# Minibinder substitutions against a Thermomonosporaceae flavin reductase family protein

An arginine projecting from a helix marked the site on this target, a flavin reductase family protein from Thermomonosporaceae. Beside it, a leucine and a valine from a nearby strand formed a hydrophobic patch, which the sheet of a 68-residue minibinder covered. All structures and binding effects described here were computed, and none was measured.

Target sequence: MRPGPPVVDAELLRQVAGRFATGVTVVTTVAGGADHALTVTAFTSVSLDPPLVMVSVAKAAPFHGAVLRGGRWAVSVLSEDMRAIAERFAAPDTAAPDTAAPDTAAPDASAPEVGRPEVDGPGQGRGAVTGAVIFTGGVAALECRTHAVHDCGDHSLVVGEVLALDAPDVQGGPLIVYRDGYRTFG

Starting binder sequence: LKGKWKQIVDVEDTKGNRYYQFFNTEDEDDDDYIVAYFEDGKFYSDRNDNPVQITKEEYEELIKELKQ

Predicted structure:
Amino acid sequence: MRPGPPVVDAELLRQVAGRFATGVTVVTTVAGGADHALTVTAFTSVSLDPPLVMVSVAKAAPFHGAVLRGGRWAVSVLSEDMRAIAERFAAPDTAAPDTAAPDTAAPDASAPEVGRPEVDGPGQGRGAVTGAVIFTGGVAALECRTHAVHDCGDHSLVVGEVLALDAPDVQGGPLIVYRDGYRTFG
Amino acid sequence: LKGKWKQIVDVEDTKGNRYYQFFNTEDEDDDDYIVAYFEDGKFYSDRNDNPVQITKEEYEELIKELKQ
């Protein structure tokens, strides 16, 4: 009996993929009148004309249903001083939460309540086009409507048409993730 | 249902929830969409962030109509 092809180890894939350093985003949406957020590093530009971006969203994340119901969403590209925001909205399997919450679609009882955003803090506002929370003070922000969604195993690829952009003139660098930690330039 | 509908979402999550979204290609402002979804054992329609619980039969009929 010939052995089948090698099975790729999922944990090793995660570790190898983490050697591709990325910026950090928080993706936000409004669904059922409530705000939802997820820290996402799998963000990329897709097209300039039409203007498309995409994010990869784990199907196990509570955000997955929210963004598919919402259809409009925002992306905040985090600056180097926004690590706490990145950690606050990280998926359970990409963060070490201080709670006993399982890493499957359990309610986020251990995470800050996202459905009632703080809109009067210096780090939050709302997108004028989408109404989704934007974390201000970052290096960029985008507002999107869903253009298409592709089923990709344990993730969905959510492609968005960009409706609005913000490129503030900030002096600091971006928040970076590499392997198992957050980094900055320099 | 007025409009010409393009399906942009057809996804099932790991809990068996199912989401369909349709975008009205005749809407001048690109603002008109309908979501039909099954979540936690219940069926819903949602027009422009106004979800309403519906029966399974209404859900199936809505999807059939939007896919025309």
């Amino acid at each position: 009996m010939r052995p089948g092809p090698p099975v790729v180890d999922a944990e090793l894939l995660r570790q190898v993929a983490g050697r591709f350093a990325t910026g950090v985003t928080v993706v936000t949406t409004v669904a059922g009148g409530a705000d939802h957020a997820l820290t996402v590093t799998a963000f990329t530009s897709v097209s300039l004309d039409p203007p498309l971006v995409m994010v990869s969203v784990a199907k196990a994340a509570p955000f997955h249903g929210a963004v598919l119901r919402g259809g409009r969403w925002a992306v905040s590209v985090l600056s180097e001083d926004m690590r706490a925001i990145a950690e606050r909205f990280a998926a359970p399997d990409t963060a070490a939460p201080d709670t006993a919450a399982p890493d499957t679609a359990a309610p986020d009882a251990s995470a800050p309540e996202v459905g009632r955003p703080e809109v009067d803090g210096p780090g939050q506002g709302r997108g004028a086009v989408t109404g989704a929370v934007i974390f201000t003070g970052g290096v960029a922000a985008l507002e999107c409507r869903t253009h298409a969604v592709h089923d990709c195993g344990d993730h969905s690829l959510v492609v968005g048409e960009v409706l609005a952009l913000d490129a503030p003139d900030v002096q600091g660098g971006p928040l970076i993730v590499y392997r198992d930690g957050y980094r900055t330039f320099g | 249902l007025k409009g010409k509908w393009k399906q942009i979402v057809d996804v099932e999550d790991t809990k068996g929830n199912r989401y369909y979204q349709f975008f009205n290609t005749e809407d001048e402002d690109d603002d008109d969409y309908i979501v039909a979804y099954f979540e936690d054992g219940k069926f819903y329609s949602d027009r422009n962030d106004n979800p309403v619980q519906i029966t399974k039969e209404e859900y199936e009929e809505l999807i059939k109509e939007l896919k025309q």

Each round was built on the baseline, the best design up to that point. Substitutions always refer to the binder.

## Round 1: Q21D+D49T

Binder Q21 hydrogen-bonded to the backbone of target L68, while D49 rested on target A31 and bonded to the backbone of G32 and G33. The pair was evaluated for its effect on binding, and the prediction was unfavorable. The variant could not be placed reliably on the target. Shortening one side chain and removing the other's carboxylate may have broken those bonds.

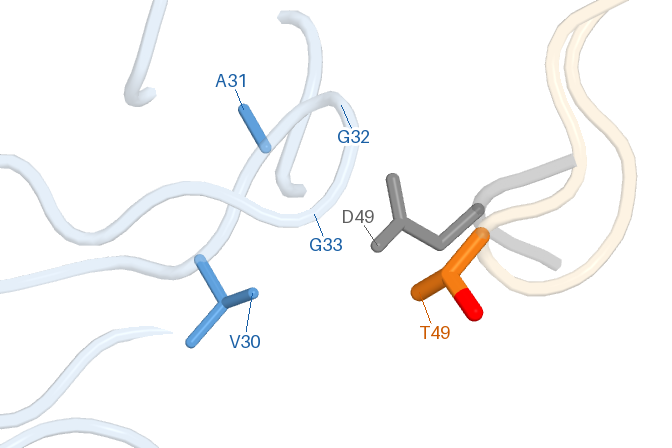
D49T near target V30, A31, G32 and G33, with the old side chain gray, the new one orange and target residues blue. Each close-up shows one of several predicted models, with close polar atoms joined by dashes; the text counts only contacts that most of the models share.

## Round 2: V11A+D31L

V11, on the binder's first strand, lay against target L68 and V149, and loop residue D31 grazed target R72. The variant was predicted to bind about as strongly as the baseline and was not kept. A11 reached only L68, L31 settled against R72, and binder Y33 stopped packing against target G70. Small gains and losses may have cancelled.

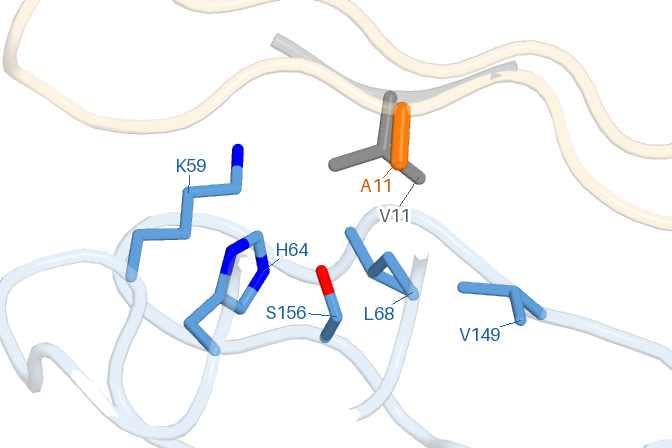
V11A with target K59, H64, L68, V149 and S156.

## Round 3: V11T+E12D

Binder V11 covered the hydrophobic patch, while its neighbor E12 hardly reached target K59. Computationally, the variant bound comparably to the baseline, which stayed. T11 kept L68 and traded V149 for a hydrogen bond to target S156. D12 formed a salt bridge with K59, which binder D13 also touched, but repulsion from nearby target D151 may have offset the benefit.

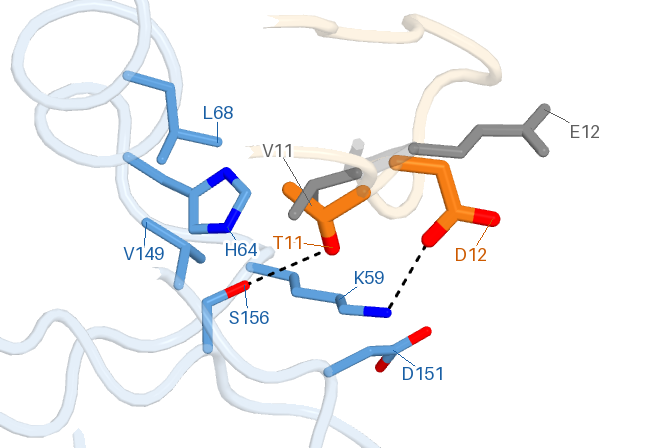
V11T+E12D with target K59, H64, L68, V149, D151 and S156.

## Round 4: Y33T+Y37D

On the binder's third strand, Y33 lay on target G70 and hydrogen-bonded to its backbone, and Y37 leaned on target R69. The computed call on binding was unfavorable. No dependable complex emerged, perhaps because short side chains could not replace the surface that the rings supplied.

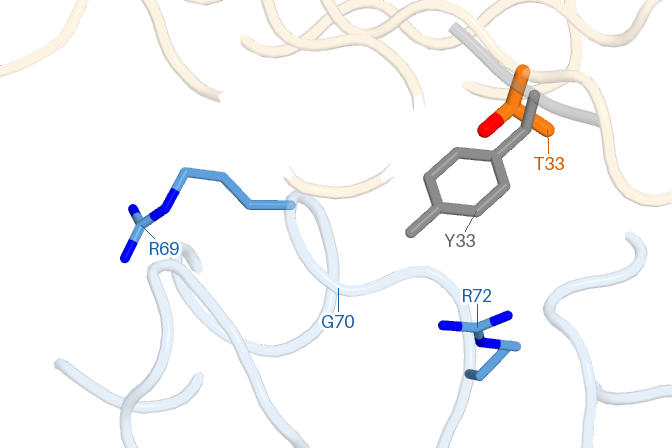
Y33T with target R69, G70 and R72.

## Round 5: F23D+D49F

F23, on the binder's second strand, rested against target R145, and D49 held the target's A31–G33 loop. Predicted binding was about as strong as the baseline's, and the pair was set aside. D23 only brushed target T146, and F49 only brushed G70. Binder Q21 also lost its bond to L68, and Y33 its packing against G70. These losses did not explain the neutral result.

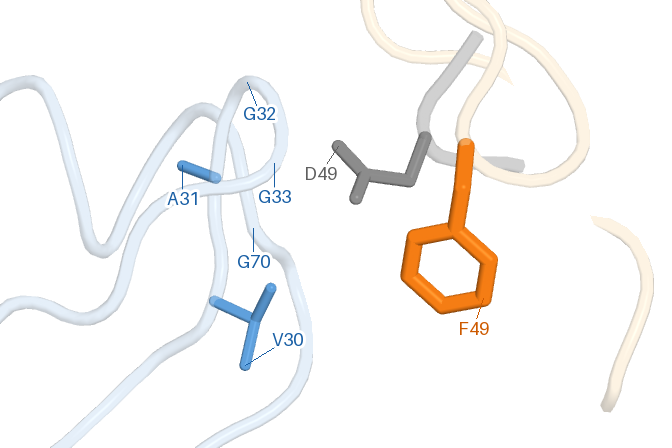
D49F with target V30, A31, G32, G33 and G70.

## Round 6: I8F+V9M

Binder I8 touched target T146 and H147 and shared a backbone hydrogen bond with V149, while V9 sat on L68 and V149. In the model, the variant bound less favorably than the baseline. Its placement was uncertain. A ring at position 8 may have crowded the strand pairing, though the two substitutions were not separated.

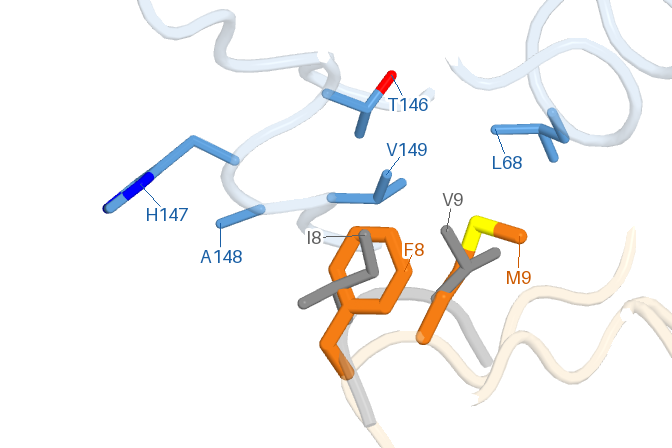
I8F+V9M with target L68, T146, H147, A148 and V149.

## Round 7: Y33A+E39D

Binder Y33 engaged target G70, and E39, on the same strand, formed a salt bridge with target R69. The predicted effect on binding was unfavorable, and no trustworthy arrangement was found. Alanine lacks tyrosine's ring and hydroxyl, and aspartate has less reach than glutamate, so either could have loosened the hold on the helix.

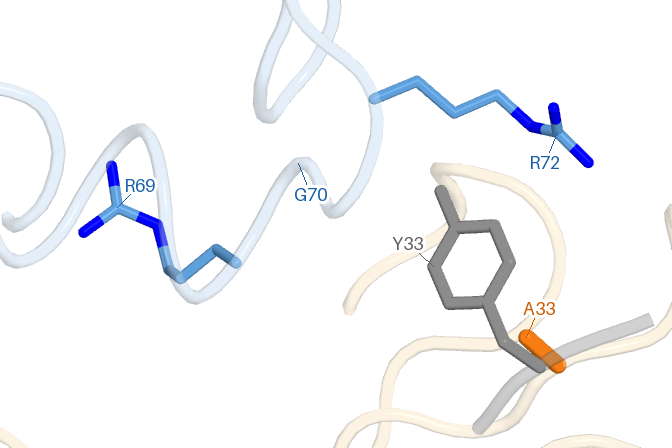
Y33A with target R69, G70 and R72.

## Round 8: V11I+D30G

Binder V11 contacted target L68 and V149. Loop residue D30 lay against target R145 in a salt bridge, and its backbone bonded to R72. The variant was predicted to bind far more strongly and became the baseline.

I11 kept the patch and extended to target D151. G30 bonded to R145 through its backbone, and binder Y33 lost its packing against G70. The extra methyl group probably filled space, and glycine may have let the acidic loop relax, but neither was tested alone.

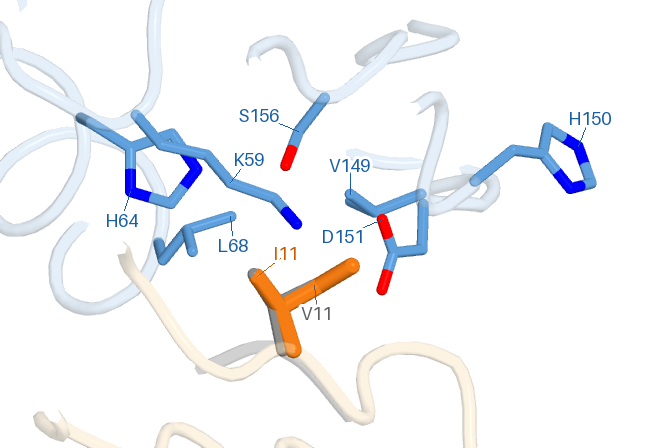
V11I with target K59, H64, L68, V149, H150, D151 and S156.

## Round 9: Y33R+Y59F

Binder Y33 still bonded to the backbone of target G70, whereas Y59, in the binder's helix, had no lasting target contact. Computationally, the variant bound more favorably than the baseline, and both substitutions were carried forward.

R33 lay along target R145 despite their like charges and bonded to the T146 backbone. Binder D29 gained a backbone bond to R145 and D31 a salt bridge, so the acidic loop plausibly compensated for the repulsion. Binder E39 gained packing against R69 as V35 lost it, and D49 released A31 and G32.

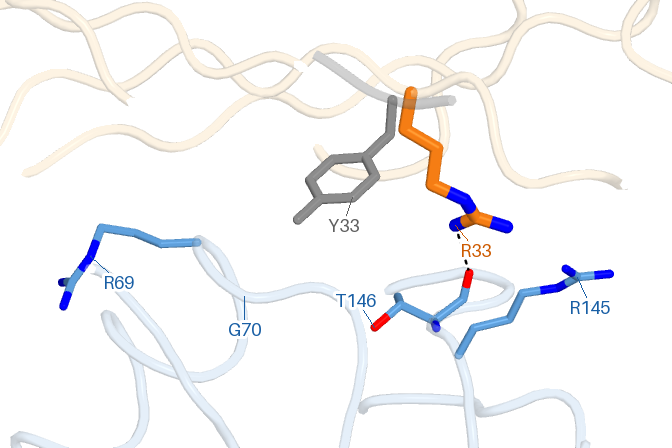
Y33R with target R69, G70, R145 and T146.

## Round 10: I8Y+Y19H

Binder I8 touched target H147 and paired with the V149 backbone. Y19, on the second strand, spanned G65, L68 and R69 of the target helix. The computed verdict on binding was strongly unfavorable. As with the earlier ring at position 8, no reliable complex resulted. Crowding there, poorer helix coverage by the smaller histidine, or both could have been responsible.

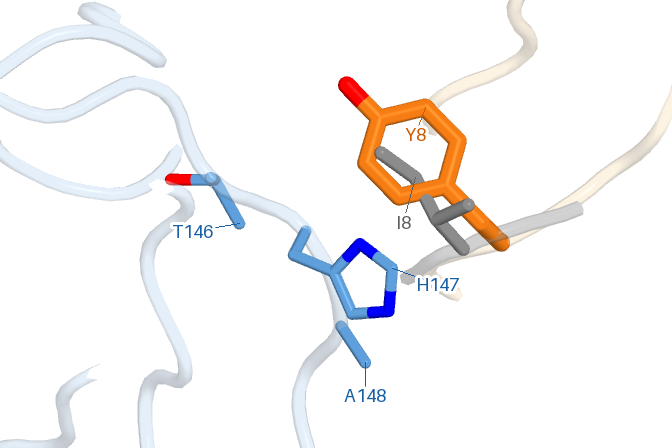
I8Y with target T146, H147 and A148.

## Round 11: I11V+R33M

Binder I11 reached target L68, V149 and D151, and R33 engaged R145 and T146. The variant was expected to bind far less strongly than the baseline. V11 lost D151, and M33 moved to target G71 and R72. Binder D29 and D31 released R145, with D31 turning to R72. Renewed packing by binder F23 and V35 apparently could not compensate. The result fitted rounds 8 and 9 without showing which position mattered more.

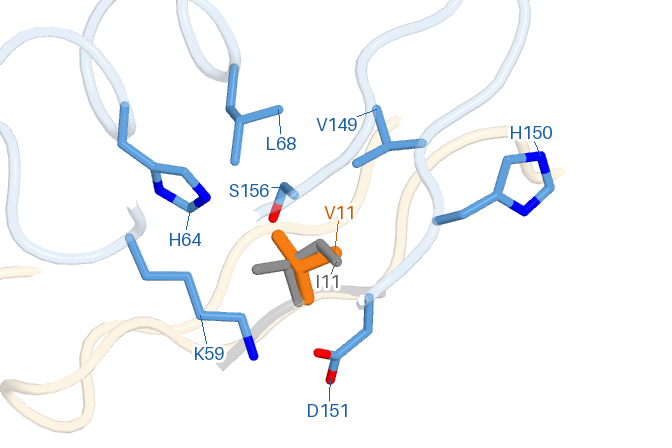
I11V with target K59, H64, L68, V149, H150, D151 and S156.

## Round 12: Q21M+F43Y

Binder Q21 bonded to the backbone of target L68, and F43, on the fourth strand, made no persistent target contact. Modelled binding was comparable to the baseline, which was retained. M21 skimmed L68 and G71, and Y43 stayed off the interface. Binder D31 gained a salt bridge to target R72, while E12 lost a backbone bond to K59. The glutamine's hydrogen bond therefore seemed dispensable.

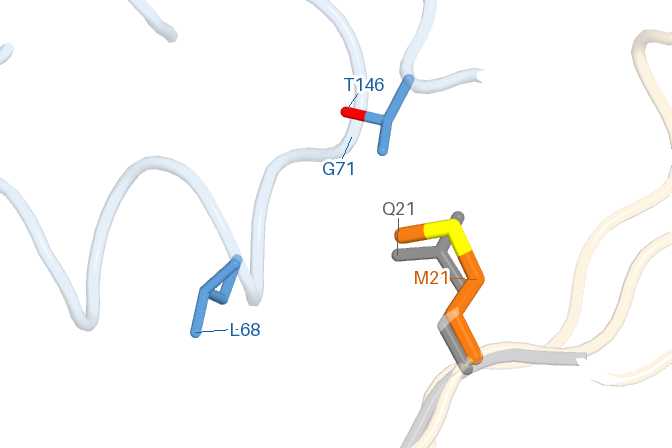
Q21M with target L68, G71 and T146.

## Round 13: V9E+Q21M

In this baseline, binder V9 touched target V149, and Q21 bonded to L68. Evaluated for binding, the pair was predicted to be unfavorable. E9 still met V149, and M21 lay on L68 and V149, but binder I8 lost its backbone pairing and R33 left R145, despite gains elsewhere. Since M21 had been tolerated, the likelier cause was a carboxylate placed against the hydrophobic patch.

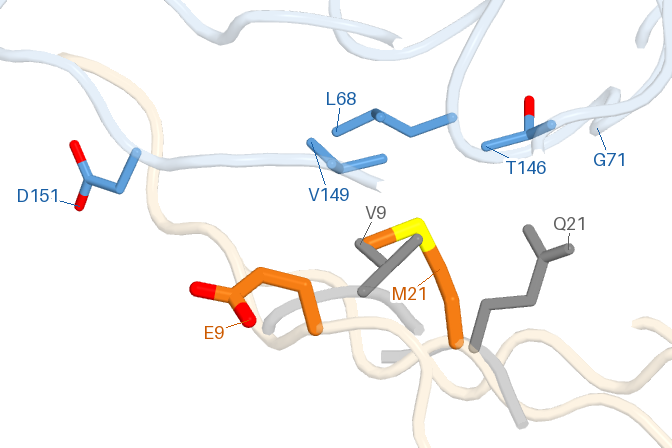
V9E+Q21M with target L68, G71, T146, V149 and D151.

## Round 14: V9F+Q21M+F59Y

Binder V9 and Q21 again started on target V149 and L68, respectively, and F59 had no stable target contact. The variant was predicted to bind more strongly and became the baseline.

F9 bridged target L68, T146 and V149, and M21 rested on G71. Binder F23 regained R145, and R33 shifted toward G70 and R72, while the backbone bonds from I8, E12 and D29 disappeared. The contrast with round 13 suggested that broader hydrophobic coverage at position 9 helped, although F9 was not isolated.

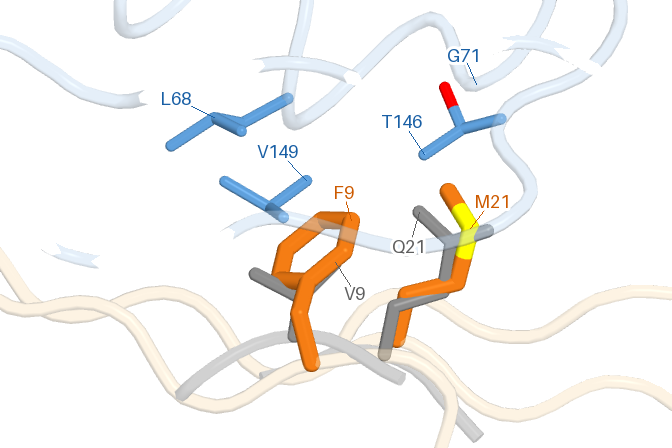
V9F+Q21M with target L68, G71, T146 and V149.

## Round 15: Y19I+V35W

Binder Y19 covered target G65, L68 and R69, and V35, on the third strand, touched R69 in this baseline. Computationally, the variant bound far less favorably. I19 retained only L68. W35 kept R69 and bonded to the L68 backbone, but binder M21 lost G71, and F23 and G30 lost R145. Removing the tyrosine probably uncovered the helix, and tryptophan's bulk may have displaced the sheet.

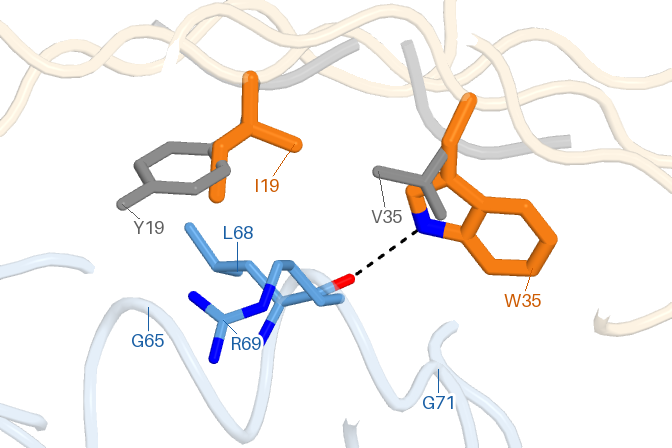
Y19I+V35W with target G65, L68, R69 and G71.

## V9F+V11I+Q21M+D30G+Y33R

The best design came from round 14. It had a confidently modelled interface and was predicted to bind far better than the start.

Final binder sequence: LKGKWKQIFDIEDTKGNRYYMFFNTEDEDGDDRIVAYFEDGKFYSDRNDNPVQITKEEYEELIKELKQ

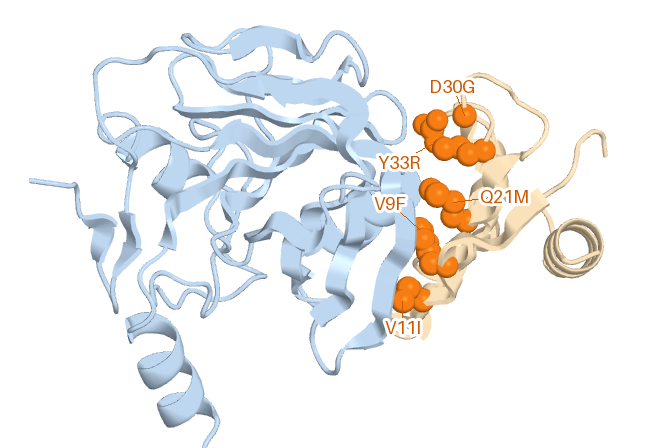
The final complex, with the target pale blue, the binder pale orange and side chains that differ from the start as orange spheres.

## What the target wanted

The predictions favored generous hydrophobic coverage of target L68 and V149, with phenylalanine at binder position 9 and isoleucine at 11. They favored keeping Y19 across the helix and V35, Y37 and acidic E39 around target R69. Near target R72 and R145, the preferred combination was arginine at 33 beside an acidic loop with glycine at 30. Position 21 accepted glutamine or methionine.

Variants fared worse in the predictions with a ring at 8, glutamate at 9, a smaller residue at 19, tryptophan at 35, aspartate at 21, 37 or 39, or alanine, threonine or methionine at 33. Each came with another substitution, so these cautions remained inferences from combinations.